# Substitutions in a minibinder against a bacterial mRNA interferase

The target is an mRNA interferase, a bacterial toxin that cleaves messenger RNA.

Target sequence: MVVKYTPKQKDIVYVDFNPTKGHEQKGYRPAVVISTDTFNKFTKMVIVCPITSNTKEFPTHYLLKETKQVTGSVLCEHIRSIDYEDRKVKFVEKMTDNDFSYVMSLLEACLSE

The starting design is a helical minibinder of 78 residues: SEEELRQIRRRLRRQIAEIFASFAAKEGGKEAAELAREYADRFARADDSVSFRDILRILMDFMREFAEILEEEEEEES

The two are predicted to dock like this:
């Protein structure tokens, strides 16, 4: 019996952002799950923000501070939905509450200006 | 800069519109699909002056309401 992974909020996962066949081995990239556990479970989808190794400073990019395996910056403005049942999604690590709170704050930062 | 913030808002709006579209196209009960379309339409009518806070609030409200509908649909099918 295979236990299917259901993404949970704050999980950092690897996911294929380009499901089109041909060159998919290189499309596997990290992302953090923003959507709640209940949403993920019942929709069979997740809302994520991608993580890039390009750490150039930018207003809506958060440089990860406390992760153990993934390095780089969260691209908050690239938020998107992914159907995880139709894609290969692999758990990597859970983002700390501290890093996650900064990600959420960046998603809200433009509101205060 | 203000230009950078406008570009960020436009990209965020596009990404969120695509999120709503993906859920409206998702096969589920009629109520769930109708909610996704309603939020997509409401979002499409908002112009670029819609604040970043309002954009995020709309998305968070959608996530809560959509999950509630799907949870109810599962309970009714048992």
């Amino acid at each position: 019996m295979v236990v299917k992974y259901t993404p949970k909020q704050k999980d950092i996962v690897y996911v294929d952002f380009n499901p089109t066949k041909g060159h998919e081995q290189k499309g596997y990239r990290p992302a953090v799950v923003i959507s709640t556990d209940t949403f993920n479970k019942f929709t069979k989808m997740v809302i994520v923000c991608p993580i890039t190794s390009n750490t150039k400073e930018f207003p809506t990019h958060y440089l990860l501070k406390e992760t153990k395996q993934v390095t780089g910056s969260v691209l908050c403005e690239h938020i998107r939905s992914i159907d995880y049942e139709d894609r290969k999604v692999k758990f990597v690590e859970k983002m700390t509450d501290n890093d996650f709170s900064y990600v959420m704050s960046l998603l809200e930062a433009c509101l205060s200006e | 800069s203000e230009e950078e913030l406008r570009q960020i808002r436009r990209r965020l709006r596009r990404q969120i519109a695509e999120i709503f579209a993906s859920f409206a196209a998702k096969e589920g009960g009629k109520e769930a699909a109708e909610l996704a379309r309603e939020y997509a339409d409401r979002f499409a009518r908002a112009d670029d002056s819609v604040s970043f806070r309002d954009i995020l609030r709309i998305l968070m409200d959608f996530m809560r309401e959509f999950a509630e509908i799907l949870e109810e649909e599962e309970e009714e099918e048992s």

The site on the target includes a helix bearing Phe39, Phe42 and Thr43, strand residues Met45, Ile47 and Ser81, loops around Phe58 and Ile79, and a helical stretch from Met104 to Leu111. All structures and effects on binding described here are computed, not measured.

Each step changes the parent, meaning the best design so far, and is compared with it. Substituted residues always belong to the binder, and the residues they contact belong to the target.

## Step 1: Binder Phe59 and Gln63

Phenylalanine goes in place of Leu59, which grazes target Ile47 and Ile79, and glutamine in place of Met63, which rests against Ser35, Phe39 and Ile47. The variant underperforms in silico and is dropped. It cannot be placed reliably on the target, so crowding at 59 and lost hydrophobic contact at 63 are only possibilities.

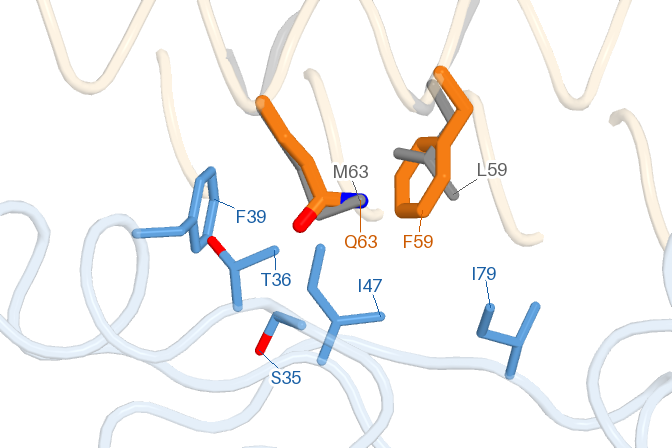
Phenylalanine in place of Leu59 and glutamine in place of Met63 near target Phe39, Ile47 and Ile79, with old side chains gray, new ones orange and target residues blue. The close-ups each come from a single predicted structure, whose polar contacts are dashed; the text follows the consensus of the predictions, so the two can differ.

## Step 2: Binder Glu54

This step puts glutamate in place of Asp54, which has no steady contact with the target. The modelled interaction is essentially unchanged, and the parent stays. Glu54 finds no steady partner either, probably explaining the tolerance. Elsewhere, binder Ile8 gains contact with target Glu77, while binder Gln15 loses its hydrogen bond to the Ile79 backbone.

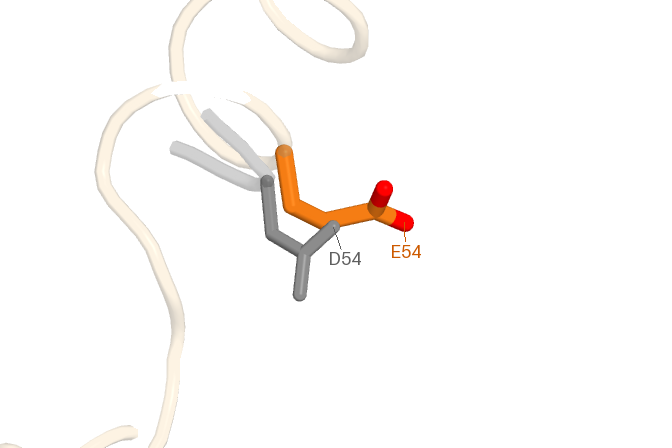
Glutamate in place of Asp54, with no target residue near enough to draw.

## Step 3: Binder Thr11, Glu63 and Tyr71

The variant has threonine in place of Arg11, glutamate in place of Met63 and tyrosine in place of Glu71. Arg11 hydrogen-bonds to target His78, Met63 lies against Ser35, Phe39 and Ile47, and Glu71 touches Phe42. Predicted binding stays about level, so nothing is kept.

Thr11 touches Glu77 and His78, and Tyr71 remains on Phe42. Glu63 trades the Ile47 contact for a hydrogen bond to the Thr36 backbone, while binder Gln15 again loses its bond. Gains and losses may cancel.

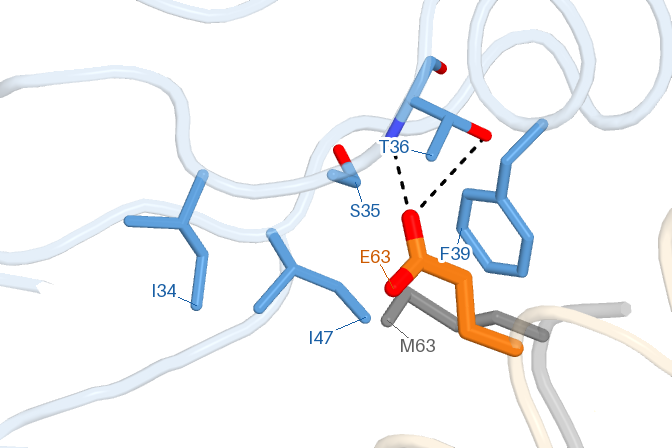
Glutamate in place of Met63, beside target Ser35, Thr36 and Phe39.

## Step 4: Binder Gly53

Glycine goes in place of Arg53, which only brushes target Leu111 and Ser112. The variant roughly matches the parent in silico and is not adopted. Gly53 forms a backbone-to-backbone hydrogen bond with Leu111, and the arginine side chain appears dispensable.

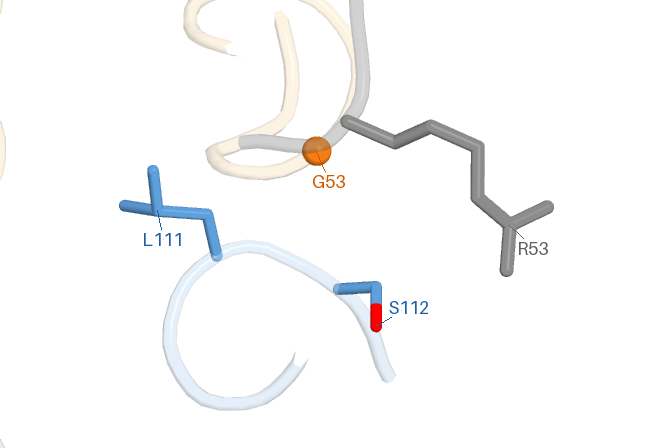
Glycine in place of Arg53, near target Leu111 and Ser112.

## Step 5: Binder Glu11 and Tyr63

Here glutamate stands in place of Arg11, the partner of target His78, and tyrosine in place of Met63, on the patch around Phe39. The pair is predicted to destabilize the complex and is discarded. No dependable pose emerges. Glu11 might repel target Glu77, or tyrosine might be too bulky at 63.

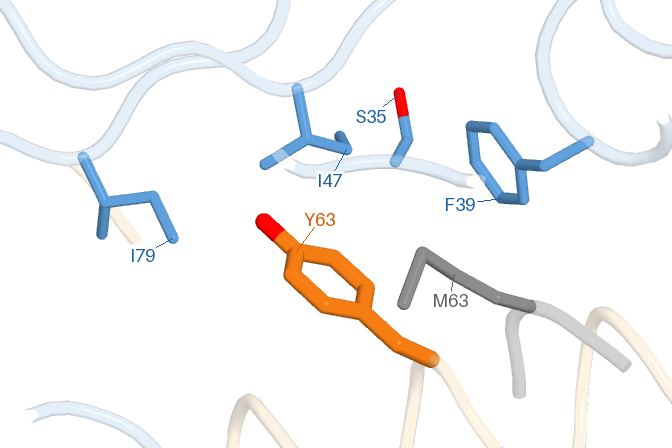
Tyrosine in place of Met63, with target Ser35, Phe39 and Ile47.

## Step 6: Binder Phe8, Ser23 and Met59

This step combines phenylalanine in place of Ile8, serine in place of Phe23 and methionine in place of Leu59. Ile8 contacts target Phe58 and Thr60, Phe23 nestles among Phe39, Thr43, Met45 and Ser81, and Leu59 skims Ile47 and Ile79. The modelled interaction gets weaker, and the parent stands. The new contacts are uncertain. Losing the well-packed Phe23 ring is a plausible cause, though the other substitutions may contribute.

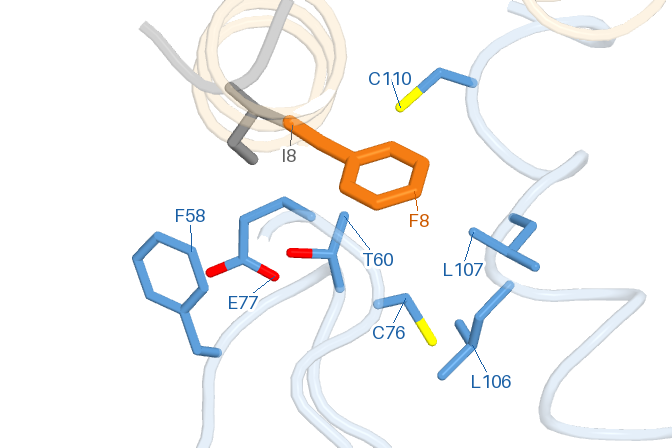
Phenylalanine in place of Ile8, laid onto the parent's pose near target Phe58, Thr60 and Glu77.

## Step 7: Binder His12 and Met71

Histidine goes in place of Leu12, which lightly touches target Glu77 and Ile79, and methionine in place of Glu71, next to Phe42. This design underperforms in silico and is set aside. Its pose is unresolved, but a polar histidine may be poorly suited to the hydrophobic surface around Ile79.

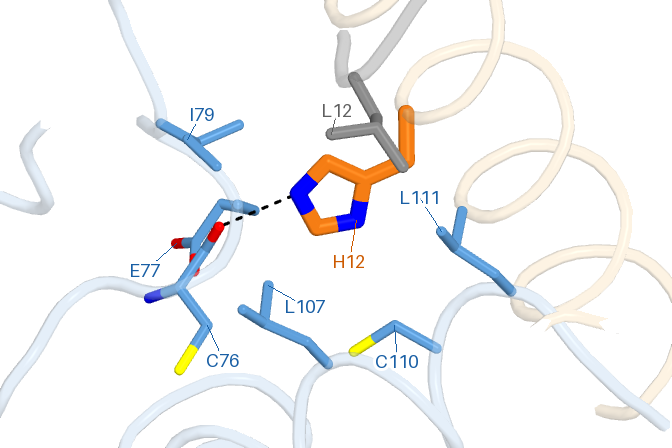
Histidine in place of Leu12, near target Glu77, Ile79 and Leu107.

## Step 8: Binder Tyr23

The only substitution is tyrosine in place of Phe23, whose ring meets target Phe39, Thr43, Met45 and Ser81. Predicted binding hardly moves, and the parent is retained. Keeping an aromatic ring may be enough, although the variant's placement is too uncertain to show how the hydroxyl fits.

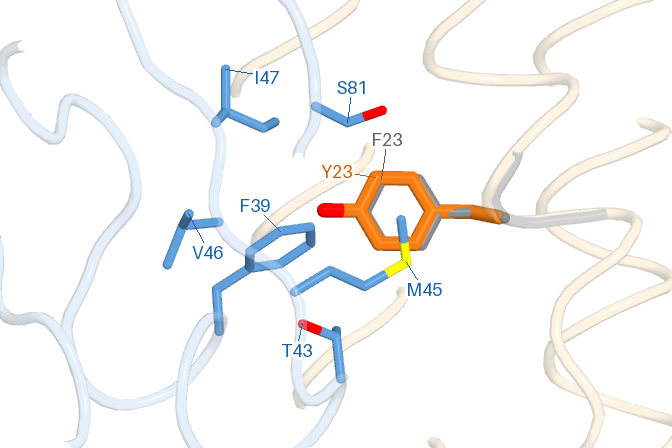
Tyrosine in place of Phe23, among target Phe39, Thr43, Met45 and Ser81.

## Step 9: Binder Ser19 and Tyr71

Serine in place of Ile19 accompanies tyrosine in place of Glu71. Ile19 lies across target Ile47, Ile79, Arg80 and Ser81, while Glu71 touches Phe42. The modelled interaction weakens, so neither is kept. There is no trustworthy pose. Since Tyr71 is tolerated in step 3, suspicion falls on serine, which is small and polar where isoleucine covers a partly hydrophobic surface.

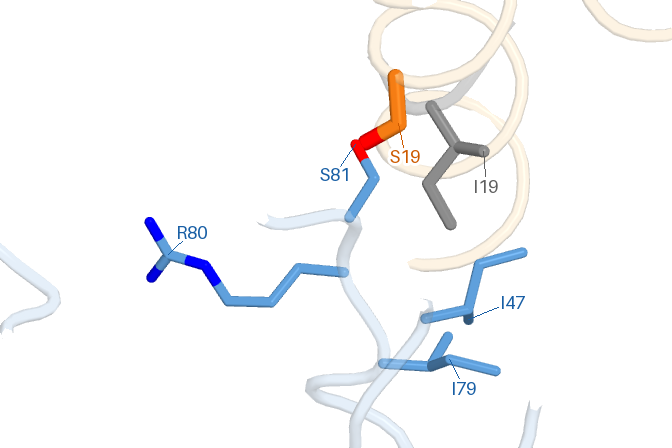
Serine in place of Ile19, laid onto the parent's pose beside target Ile47, Ile79, Arg80 and Ser81.

## Step 10: Binder Met15

Methionine goes in place of Gln15, which rests on target Ile79 and hydrogen-bonds to its backbone. The substitution is predicted to destabilize the complex and is rejected. The pose is uncertain. Methionine lacks the amide needed for that bond, but steps 2 and 3 lose the bond at no evident cost, so this is at most a partial explanation.

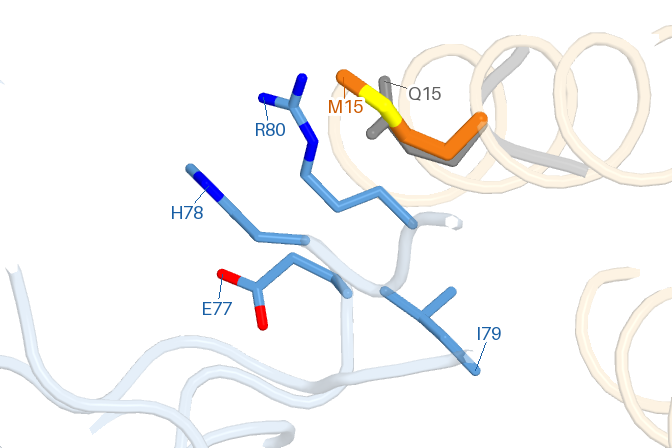
Methionine in place of Gln15, by target His78, Ile79 and Arg80.

## Step 11: Binder Tyr23 and Thr70

Tyrosine in place of Phe23, by target Phe39 and Met45, now comes with threonine in place of Leu70, which leans on Phe42 and Thr43. The combination underperforms in silico, leaving the parent as it is. No reliable contacts can be read. Because Tyr23 alone is about neutral, the shorter, more polar Thr70 is the likelier cause, alone or together with it.

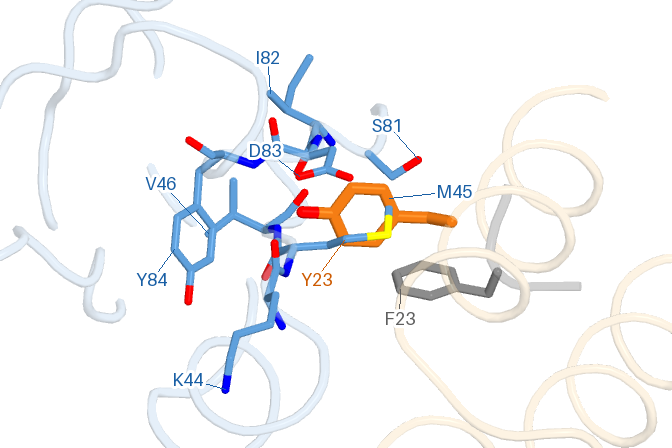
Tyrosine in place of Phe23, laid onto the parent's pose near target Met45, Ser81 and Asp83.

## Step 12: Binder Phe12 and Ser71

The variant carries phenylalanine in place of Leu12, which grazes target Glu77 and Ile79, and serine in place of Glu71, on Phe42. The modelled interaction is about as strong as before, and the parent remains. Phe12 settles against Ile79 and Ser71 still touches Phe42, but binder Gln15 loses its hydrogen bond. The added packing seems too modest to matter here.

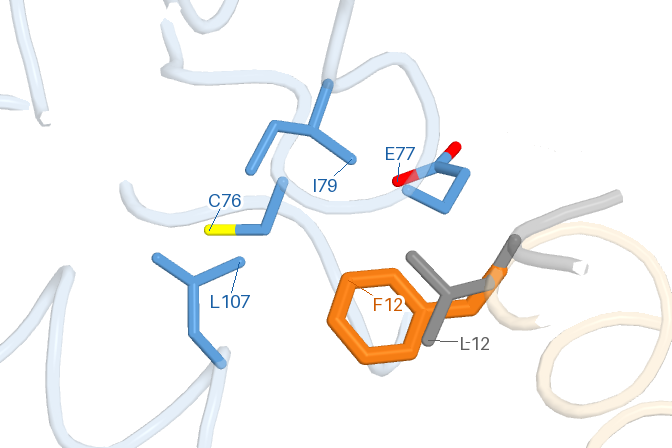
Phenylalanine in place of Leu12, near target Glu77, Ile79 and Leu107.

## Step 13: Binder Ala23 and Ser63

Alanine goes in place of Phe23 and serine in place of Met63. Both original residues contact target Phe39, with Phe23 also reaching Met45 and Met63 reaching Ile47. These substitutions are predicted to destabilize the complex and are not carried forward. The binder has no clear placement, but shrinking both side chains probably leaves this hydrophobic patch poorly covered.

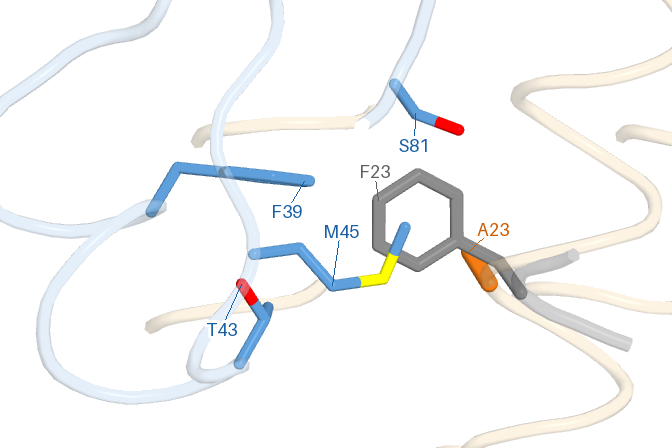
Alanine in place of Phe23, with target Phe39, Thr43, Met45 and Ser81.

## Step 14: Binder Gly59 and Tyr62

This step puts glycine in place of Leu59, in marginal contact with target Ile47 and Ile79, and tyrosine in place of Phe62, which touches Phe39. The modelled interaction gets weaker, and the variant is dropped. With no secure pose, the cause is open: glycine may loosen the helix, or the added hydroxyl may lack a partner.

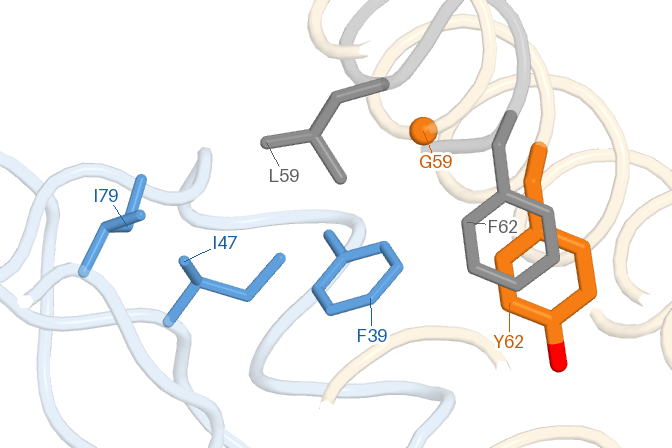
Glycine in place of Leu59 and tyrosine in place of Phe62, laid onto the parent's pose near target Phe39, Ile47 and Ile79.

## Step 15: Binder Phe56

Phenylalanine goes in place of Leu56, which sits in the binder's third helix against target Glu108. The variant outperforms the parent in silico and replaces it. Phe56 keeps the Glu108 contact and adds Met104 and Leu107. As the only substitution, it earns the credit, probably because its broad ring covers hydrophobic surface that leucine cannot reach.

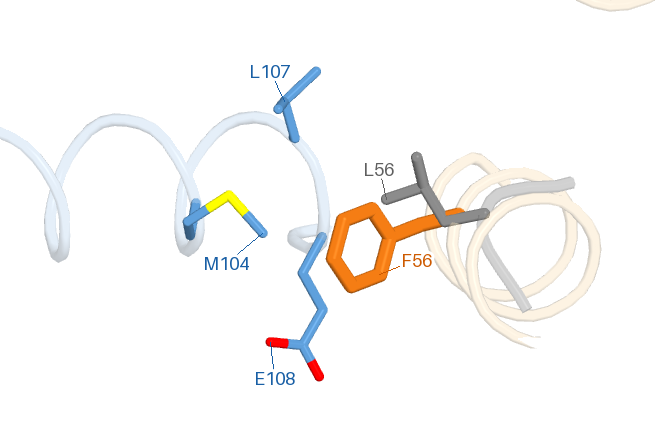
Phenylalanine in place of Leu56, against target Met104, Leu107 and Glu108.

## Step 16: Binder Ala8 and Lys71

The Phe56 parent receives alanine in place of Ile8, which here touches target Phe58, Pro59 and Thr60, and lysine in place of Glu71, on Phe42. The modelled interaction gets stronger, and both substitutions are carried forward.

Ala8 contacts Phe58, Thr60 and Glu77, while Lys71 stays on Phe42. Binder Glu4 now reaches target Phe58 and Pro59, and binder Phe52 reaches Thr60, although binder Phe62 leaves Phe39. A smaller residue at 8 may let the first helix sit closer, but its effect cannot be separated from that of Lys71.

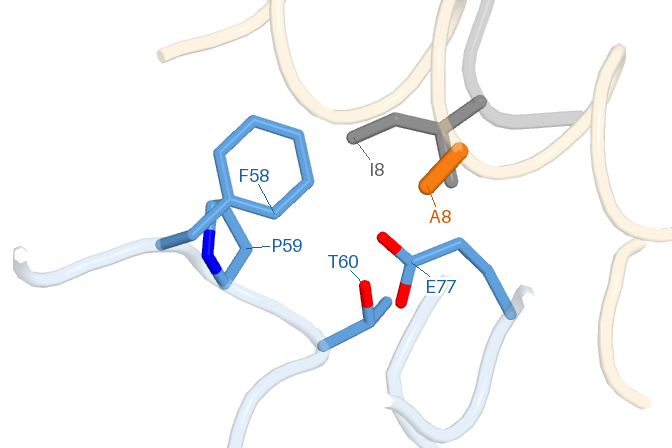
Alanine in place of Ile8, beside target Phe58, Pro59, Thr60 and Glu77.

## Step 17: Binder Gly1, Met5 and Phe12

This step combines glycine in place of Ser1, methionine in place of Leu5 and phenylalanine in place of Leu12. Ser1 brushes target Pro59, Leu5 rests on Pro59 and Leu111, and Leu12 skims Cys76, Glu77 and Ile79. Together the substitutions are predicted to stabilize the complex, and the variant becomes the parent.

Gly1 has no steady contact, Met5 meets Pro59, Thr60 and Cys110, and Phe12 fits among Glu77, Ile79, Leu107 and Leu111. Binder Arg9 gains a hydrogen bond to the Cys110 backbone and a salt bridge with Glu113, and binder Phe56 adds Ile34. Meanwhile, binder Phe52 leaves Thr60 and Cys110, and binder Arg53 leaves Glu108. Phe12 brings no gain alongside Ser71 in step 12, so any benefit from it probably depends on the surrounding substitutions.

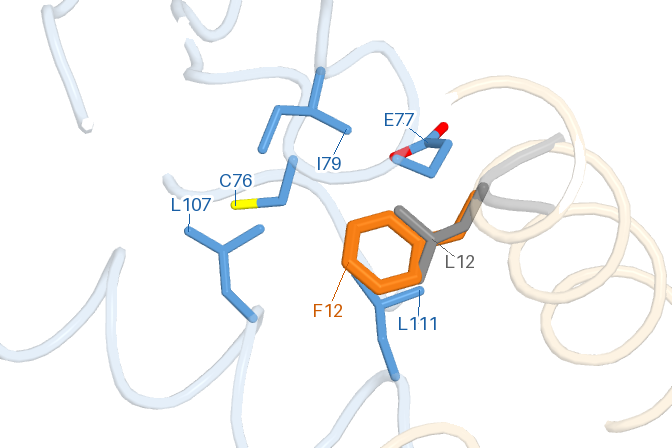
Phenylalanine in place of Leu12, among target Glu77, Ile79, Leu107 and Leu111.

## Step 18: Binder Ile9, His11 and Tyr63

Isoleucine goes in place of Arg9, histidine in place of Arg11 and tyrosine in place of Met63. Arg9 engages target Cys110, Leu111 and Glu113, Arg11 lies on Glu77 and His78, and Met63 covers Ser35, Phe39 and Ile47. The modelled interaction gets far weaker, and the parent stays. No reliable pose is found. Isoleucine cannot reproduce the polar bonds of Arg9, and Tyr63 also features in the predicted loss at step 5, but no single cause is isolated.

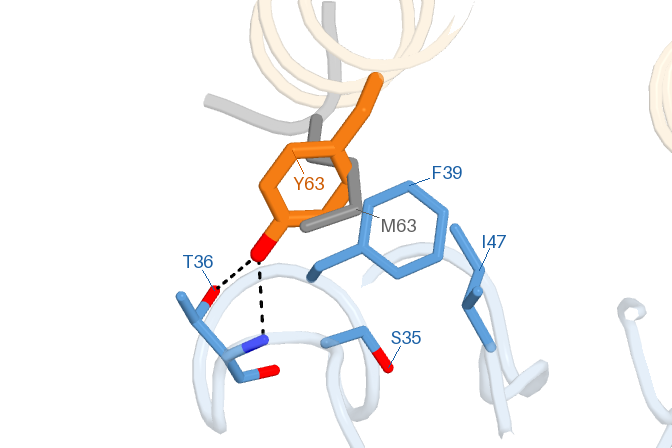
Tyrosine in place of Met63, near target Ser35, Thr36, Phe39 and Ile47.

## The resulting design

The best design overall comes from step 17: GEEEMRQARRRFRRQIAEIFASFAAKEGGKEAAELAREYADRFARADDSVSFRDIFRILMDFMREFAEILKEEEEEES

It differs from the start by Gly1, Met5, Ala8, Phe12, Phe56 and Lys71. It far outperforms the starting design in silico, and its interface is predicted with confidence.

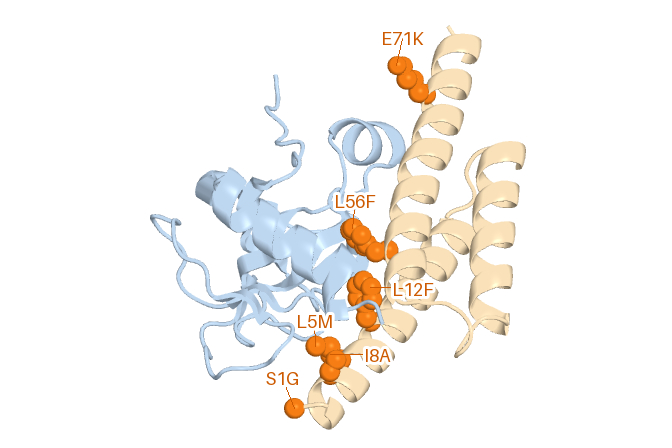
The whole final complex, with the target pale blue, the binder pale orange and side chains that differ from the start as orange spheres.

## What this target wants from a binder

The predictions favor broad hydrophobic coverage from the binder's first and third helices. At the center, they favor aliphatic Ile19 over target Ile47 and Ile79, an aromatic ring at binder position 23, flexible Met63 beside target Phe39, and Leu70 against target Phe42 and Thr43. Phenylalanine at 56, reaching target Met104 and Leu107, is the only predicted gain traced to a single substitution. The best combination adds small Ala8, Met5 near target Pro59 and Phe12 between target Ile79 and Leu111.

The favored polar residues are Gln15, facing the target's Ile79 backbone, and Arg9, facing target Cys110 and Glu113. Binder positions 53, 54 and 71 appear tolerant.

The predictions disfavor methionine at 15. They also disfavor designs with small residues at 19, 23 or 70, histidine at 12, tyrosine at 63, or a replacement for Arg9 or Leu59, though these warnings rest on combined substitutions and are less certain.